Student: How does a small helical protein grip a surface where arginines and a glutamate sit among exposed aromatic and aliphatic side chains? The target is a predicted bacterial endonuclease of the GIY-YIG superfamily.

Target sequence: MYCRCFYVYMLTNKTNSVIYTGVTNNLVRRVFEHKRKWTKGFTEKYNVDKLVYYEVFDHIEMAIRREKQIKGYTRNKKEDLINAVNPVKEELYHNGHITKLPSQNKDTNPSLRGPSRGLSL

Starting binder, an 89-residue minibinder: MSIEKVLKKLREVIKTGSEKAKEDFMKALFKFLNELEKIMMSLSEGYTEEKEKKIKELKEKLFSSLKKIFKENPSFSFLYKPIKGFLAD

Tutor: Charged groups need partners or water, while nonpolar ones favor burial. The binder approaches this mixture mainly with its second helix. All structures and outcomes here are computed, and no affinity is measured. Each step mutates the working design, the best binder so far, and is compared with it.

Student: First comes F30R/E37F. Binder Phe30 rests on target Arg29, Phe32, Glu33, Trp38 and Pro115. Binder Glu37 forms salt bridges with target Arg29 and Arg30, and hydrogen bonds with Thr24 and the Asn25 backbone.

Tutor: The modelled interface deteriorates sharply, leaving no reliable pose. Putting a cation beside the target's arginines while removing their acidic partner probably mismatches the charges.

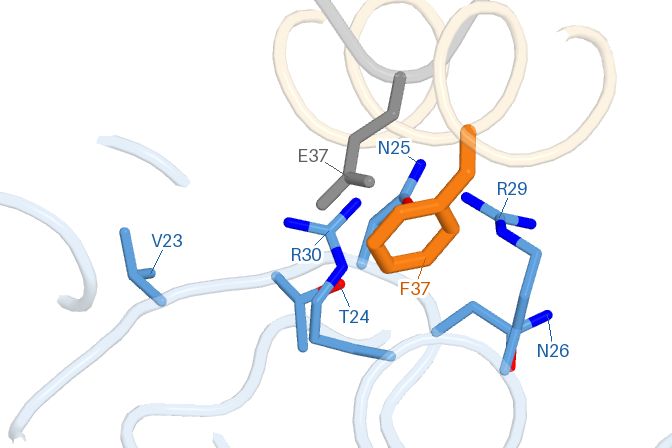
E37F overlaid on the earlier pose near target Thr24, Arg29 and Arg30, with the old side chain gray, the new one orange and target residues blue. These views use one predicted model apiece and draw its polar contacts as dashes; a bond that most other predictions lack is treated as absent in the text.

Student: What about E37S/M41Y? Besides Glu37, it replaces binder Met41, which lies against target Phe6, Thr24, Asn25 and Ile60.

Tutor: Predicted affinity falls steeply, and the binder's placement is uncertain. Serine cannot make the salt bridges, and tyrosine may fit poorly where flexible methionine sits.

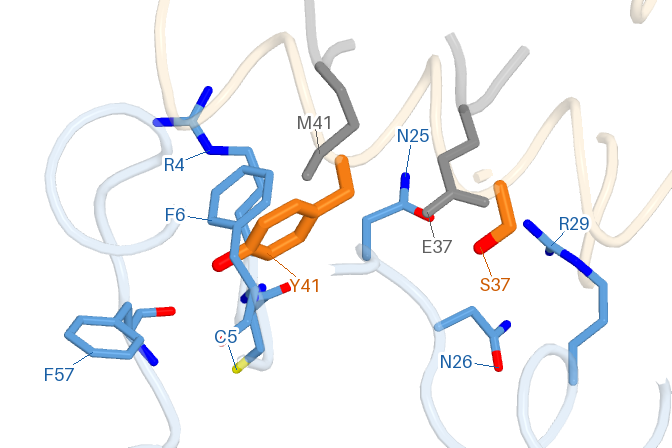
E37S/M41Y overlaid on the earlier pose near target Phe6, Asn25 and Arg29.

Student: F30H/P82V changes the binder's ring beside target Phe32 and Trp38, plus a proline in its fourth helix with no steady contact.

Tutor: This is a poorer predicted binder. The pose shifts, and binder His30 hydrogen-bonds to target Glu33 and keeps Trp38 but leaves Arg29 and Phe32. Binder Phe86 moves onto those residues, apparently without making up the loss.

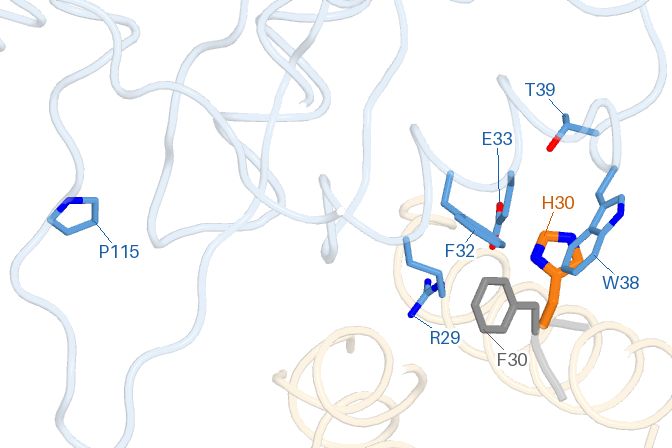
F30H among target Arg29, Phe32, Glu33 and Trp38.

Student: E37D/S42P shortens the binder's acid facing the arginines and replaces a loop serine with no steady partner. How does it fare?

Tutor: It underperforms badly in silico. In a shifted pose, binder Asp37 keeps target Arg29 but loses Arg30 and the hydrogen bonds, while Pro42 meets target Ile60. Glutamate's reach probably matters, though proline may also distort the backbone.

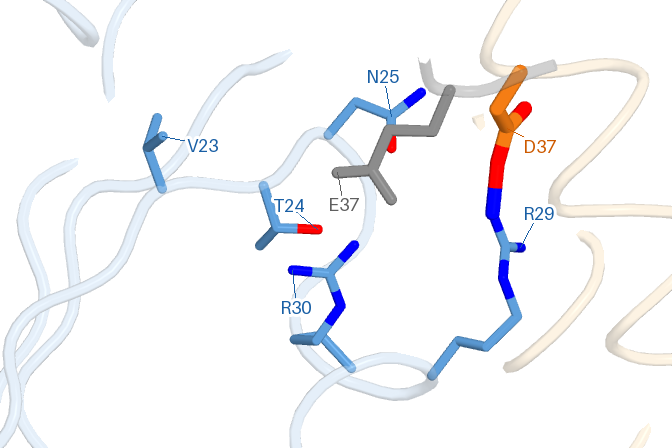
E37D near target Thr24, Asn25, Arg29 and Arg30.

Student: Next is F25W/L33I/M41K. On the binder, Phe25 has no regular contact, Leu33 leans on target Arg29, and Met41 sits by target Phe6 and Ile60.

Tutor: The combination is computed to be very unfavorable, with no dependable pose. Lysine's charge in a largely nonpolar patch is one plausible cause.

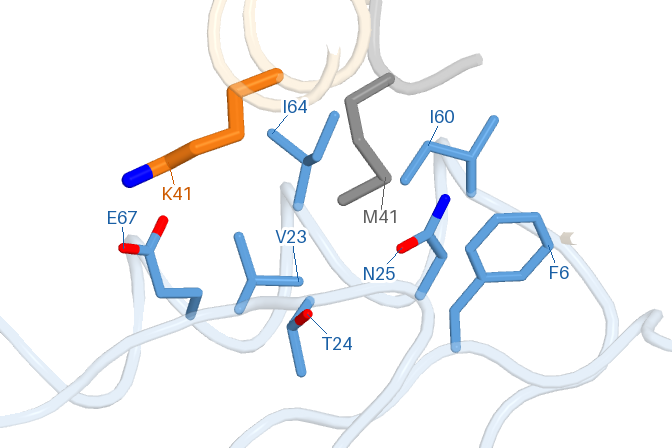
M41K near target Phe6, Thr24, Ile60 and Ile64.

Student: And K27A/F30Y/L43Y? Binder Lys27 and Phe30 both touch target Trp38, and binder Leu43 touches target Ile64.

Tutor: Predicted affinity drops a long way, and no convincing complex emerges. Alanine offers the tryptophan less surface and either tyrosine may crowd its neighbors, but their effects cannot be separated.

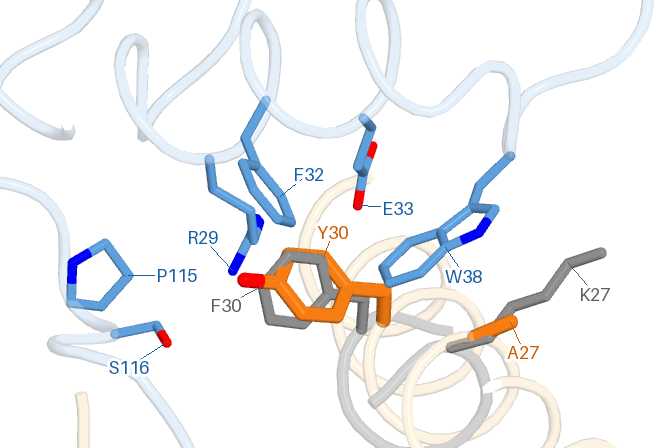
K27A/F30Y near target Phe32, Glu33 and Trp38.

Student: In N34Q/E52K, binder Asn34 starts out hydrogen-bonded to target Arg29, Arg30 and Glu33, and binder Glu52 pairs with target Arg4.

Tutor: The modelled interface deteriorates. Binder Gln34 bonds to target Glu33 and Thr39 instead of the arginines, and Lys52 puts a positive charge near target Arg4. Both changes deprive arginines of partners, which may explain it.

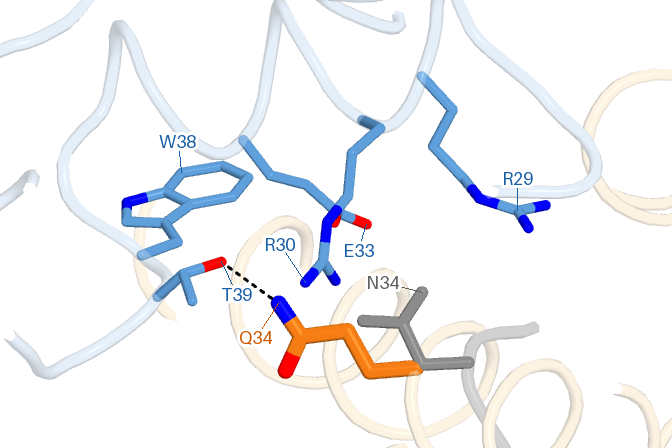
N34Q near target Arg29, Arg30, Glu33 and Thr39.

Student: V13I/F30L/F86M alters binder Val13, away from the interface, Phe30 on the target's aromatic patch, and Phe86, which touches target Pro115.

Tutor: The result is a much poorer predicted binder without a trustworthy pose. Losing both rings may weaken the packing, but no single mutation can be blamed.

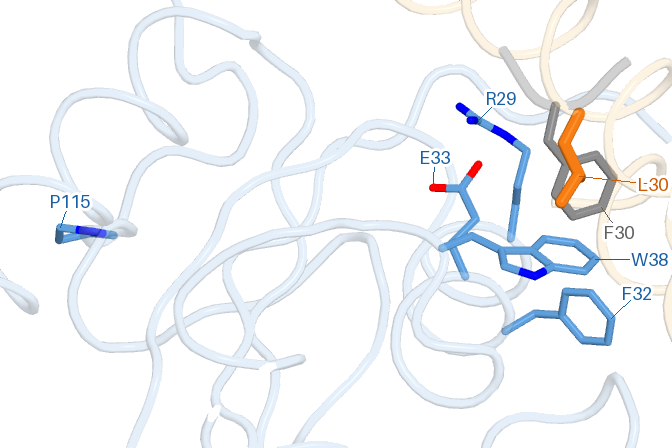
F30L near target Arg29, Phe32, Trp38 and Pro115.

Student: How about F25Y/K27R/A88R? Of those binder residues, only Lys27 has a steady contact, with target Trp38.

Tutor: It underperforms in silico, and the pose moves. Binder Arg27 keeps the tryptophan and Tyr25 stays uninvolved. Binder Arg88 gains a backbone hydrogen bond to target Asn26 but approaches target Arg113, so repulsion may contribute.

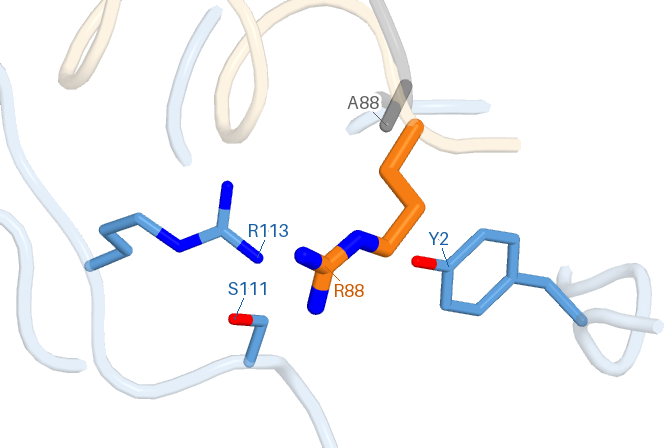
A88R near target Tyr2, Ser111 and Arg113, with the old binder overlaid on the new pose.

Student: K27W/M41Q changes that same binder lysine by target Trp38, and the methionine by target Phe6 and Ile60.

Tutor: Predicted affinity falls heavily, and the pose is unresolved. Tyrosine, lysine and glutamine at binder position 41 all accompany large losses. That suggests a need for a flexible nonpolar chain, although none is tested alone.

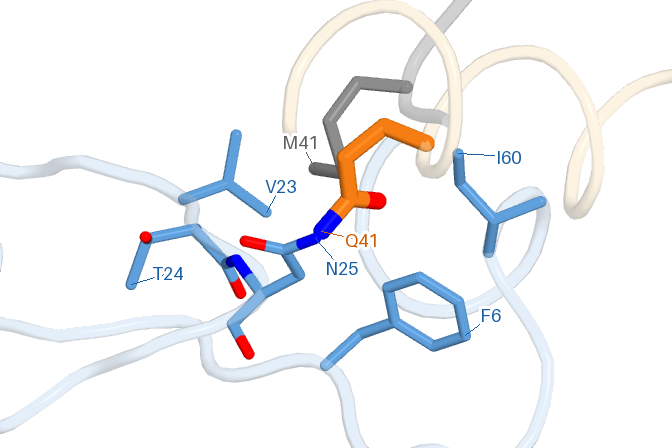
M41Q overlaid on the earlier pose near target Phe6, Thr24 and Ile60.

Student: E52D/D89N shortens the binder's partner for target Arg4 and changes its terminal aspartate, which only grazes target Asn26 and Arg113.

Tutor: The modelled interface improves, and this becomes the working design. Binder Asp52 keeps the salt bridge, Asn89 brushes target Tyr2, Arg4 and Asn25, and Met41 trades target Phe6 for Ile64. These small changes do not clearly explain the gain.

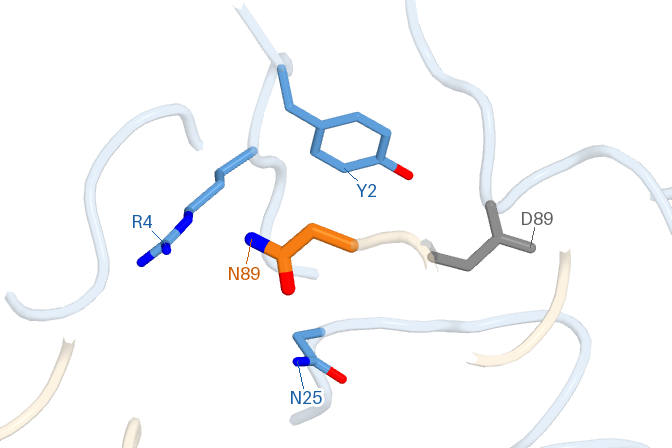
D89N near target Tyr2, Arg4 and Asn25, with the old binder overlaid on the new pose.

Student: What does L33F/M40A do? Binder Leu33 rests against target Arg29, and binder Met40 against target Phe6.

Tutor: It is computed to be unfavorable. Binder Phe33 still meets the arginine, but Ala40 loses Phe6, and Asn34 loses its bonds to target Arg29 and Arg30. Alanine is probably too short, and the new ring may disturb its neighbor.

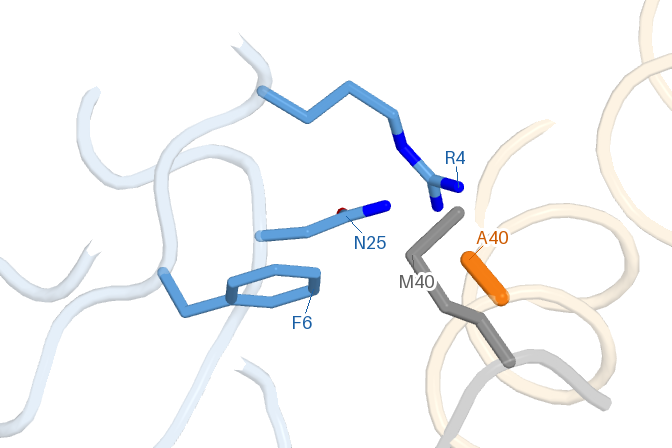
M40A near target Arg4, Phe6 and Asn25.

Student: Then M26L/L43P. Binder Met26 now touches target Phe32, Trp38, Leu119 and Leu121, while binder Leu43 touches target Ile64.

Tutor: Predicted affinity is about unchanged, so the working design stays. Binder Leu26 keeps only the tryptophan, and Pro43 has no steady contact. New backbone hydrogen bonds from binder Gly85 and Phe86 may compensate.

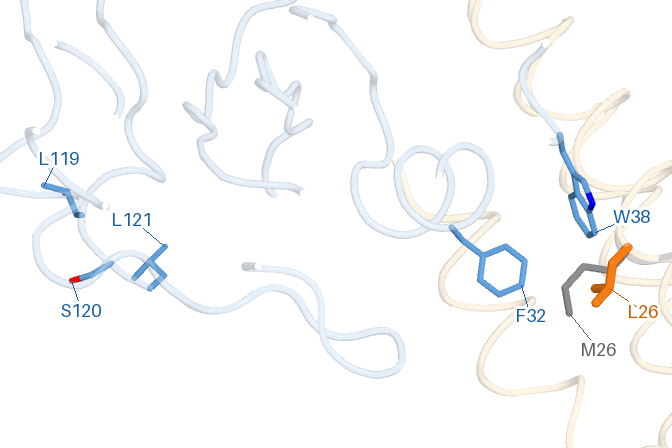
M26L near target Phe32, Trp38, Leu119 and Leu121.

Student: N34D/K81E replaces the binder asparagine bonded to target Arg29, Arg30 and Glu33, and a lysine without a steady partner.

Tutor: It outperforms the working design in silico and replaces it. Binder Asp34 forms salt bridges with both arginines, which seem to outweigh the nearby negative charge of target Glu33. Binder Glu81 makes no steady contact, though it could help by making the binder more negative.

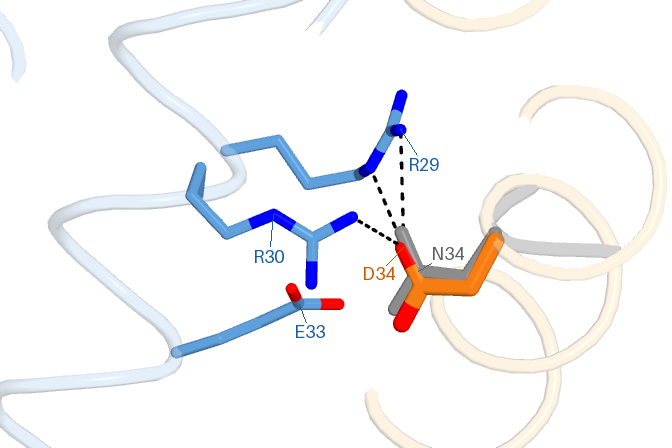
N34D beside target Arg29, Arg30 and Glu33.

Student: Now F30I/P82M/I83T. Binder Phe30 covers target Arg29, Phe32, Glu33, Trp38 and Leu121. Binder Pro82 rests on target Leu119, which Ile83 just skims.

Tutor: Predicted affinity rises, and all three mutations carry forward. The pose shifts: binder Ile30 keeps those contacts except Leu121, Met82 reaches target Phe32, and Thr83 has no steady partner. The backbone of binder Gly85 and Phe86 bonds to target Asn26, and Phe86 meets Val28. Better seating of the fourth helix may be the benefit, but the credit is shared.

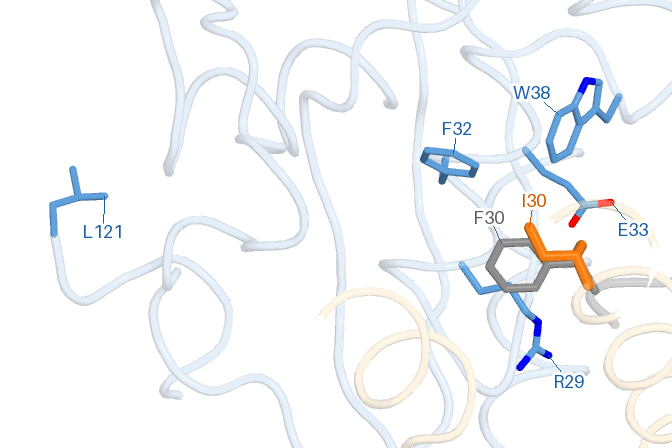
F30I among target Arg29, Phe32, Glu33 and Trp38.

Student: With I14V/F78D/G85L, binder Ile14 and Phe78 have no regular contacts, and Gly85 has that backbone bond to target Asn26.

Tutor: The modelled interface holds roughly level, and the mutations are not kept. Binder Leu85 preserves the bond and adds packing on target Val28 and Gly96, while the other two remain uninvolved. Extra contact brings no net gain here.

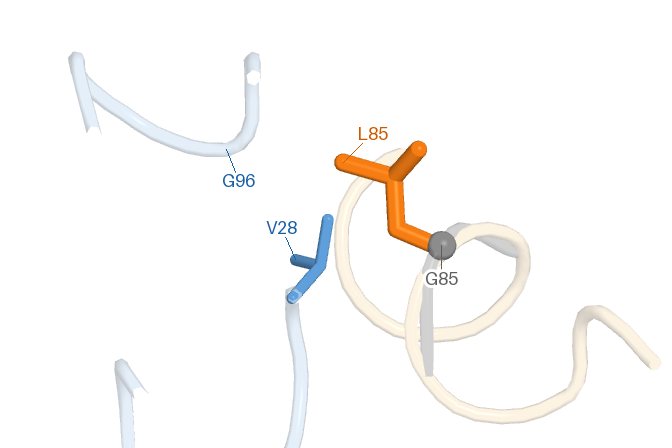
G85L near target Val28 and Gly96.

Student: What of F86Y/A88D? Binder Phe86 lies on target Val28, Arg29 and Phe32, with backbone bonds to Asn26 and Arg29. Binder Ala88 also bonds to Asn26 through its backbone.

Tutor: This is a far poorer predicted binder. Both new residues keep those contacts, although binder Met26 and Met82 lose target Phe32. The added hydroxyl or charge may be poorly accommodated, but the contacts hardly explain so large a drop.

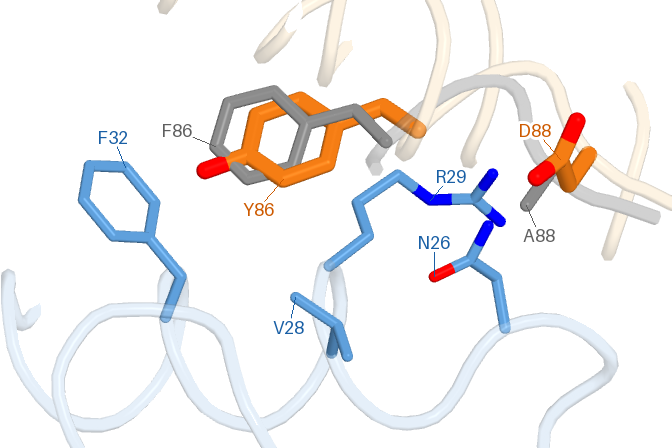
F86Y/A88D near target Asn26, Val28, Arg29 and Phe32.

Student: M40L/L43P changes binder Met40, now against target Phe6, Asn25 and Ile60, and Leu43, against target Ile64.

Tutor: It performs about equally in silico, leaving the working design in place. Binder Leu40 keeps Phe6 and Ile60, so it appears long enough. Pro43 again gives up Ile64 without evident cost.

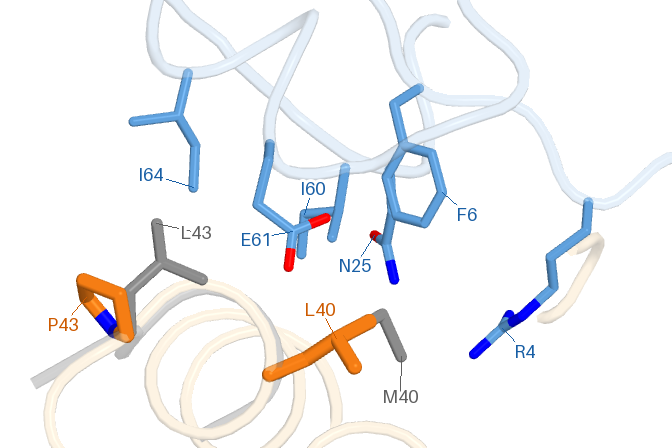
M40L/L43P near target Phe6, Ile60 and Ile64.

Student: And I30L/M40V? Binder Ile30 sits among target Arg29, Phe32, Glu33 and Trp38, and Met40 spans target Phe6, Asn25 and Ile60.

Tutor: Predicted affinity falls. Binder Leu30 keeps the same partners, but Val40 scarcely reaches its own, and Met41 loses target Ile64. As with alanine, a short chain at position 40 is the likely problem, though Leu30 may contribute.

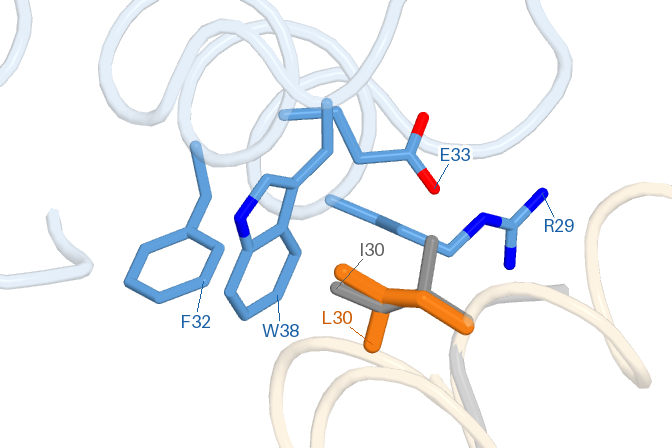
I30L among target Arg29, Phe32, Glu33 and Trp38.

Student: Which design is best overall?

Tutor: The one carrying F30I/N34D/E52D/K81E/P82M/I83T/D89N. It is a far better predicted binder than the start, with a confidently modelled interface.

Final sequence: MSIEKVLKKLREVIKTGSEKAKEDFMKALIKFLDELEKIMMSLSEGYTEEKDKKIKELKEKLFSSLKKIFKENPSFSFLYEMTKGFLAN

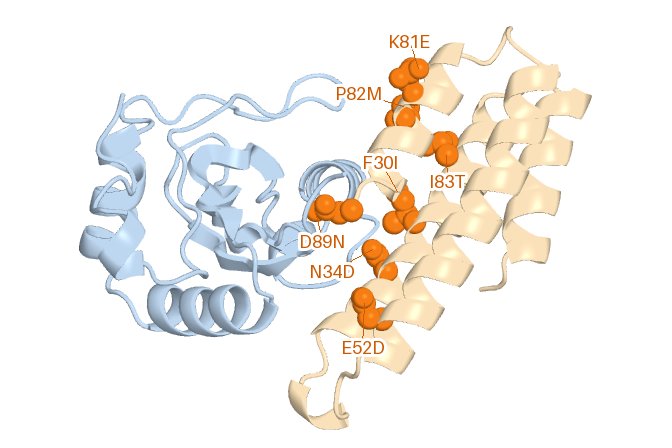
The whole final complex, with the target pale blue, the binder pale orange and side chains that differ from the start as orange spheres.

Student: So what does this target want from a binder?

Tutor: The predictions favor acids facing its arginines: binder Glu37 and Asp34 for target Arg29 and Arg30, and an acid at binder position 52 for target Arg4. Glutamate seems especially suited to position 37, where it also reaches target Thr24 and Asn25.

They favor nonpolar packing on either side. Binder Met26, Ile30, Met82 and Phe86 cover the target surface around Phe32 and Trp38. Methionine or leucine at binder position 40, with Met41, covers target Phe6, Ile60 and Ile64. Backbone hydrogen bonds near the binder's C-terminus engage target Asn26, while binder position 43 looks tolerant.

Since the mutations come in groups, the cautions are inferences. The predictions argue against positive charges near the target's arginines, replacing binder Glu37, short chains at position 40, polar or aromatic ones at 41, and the F86Y/A88D pair.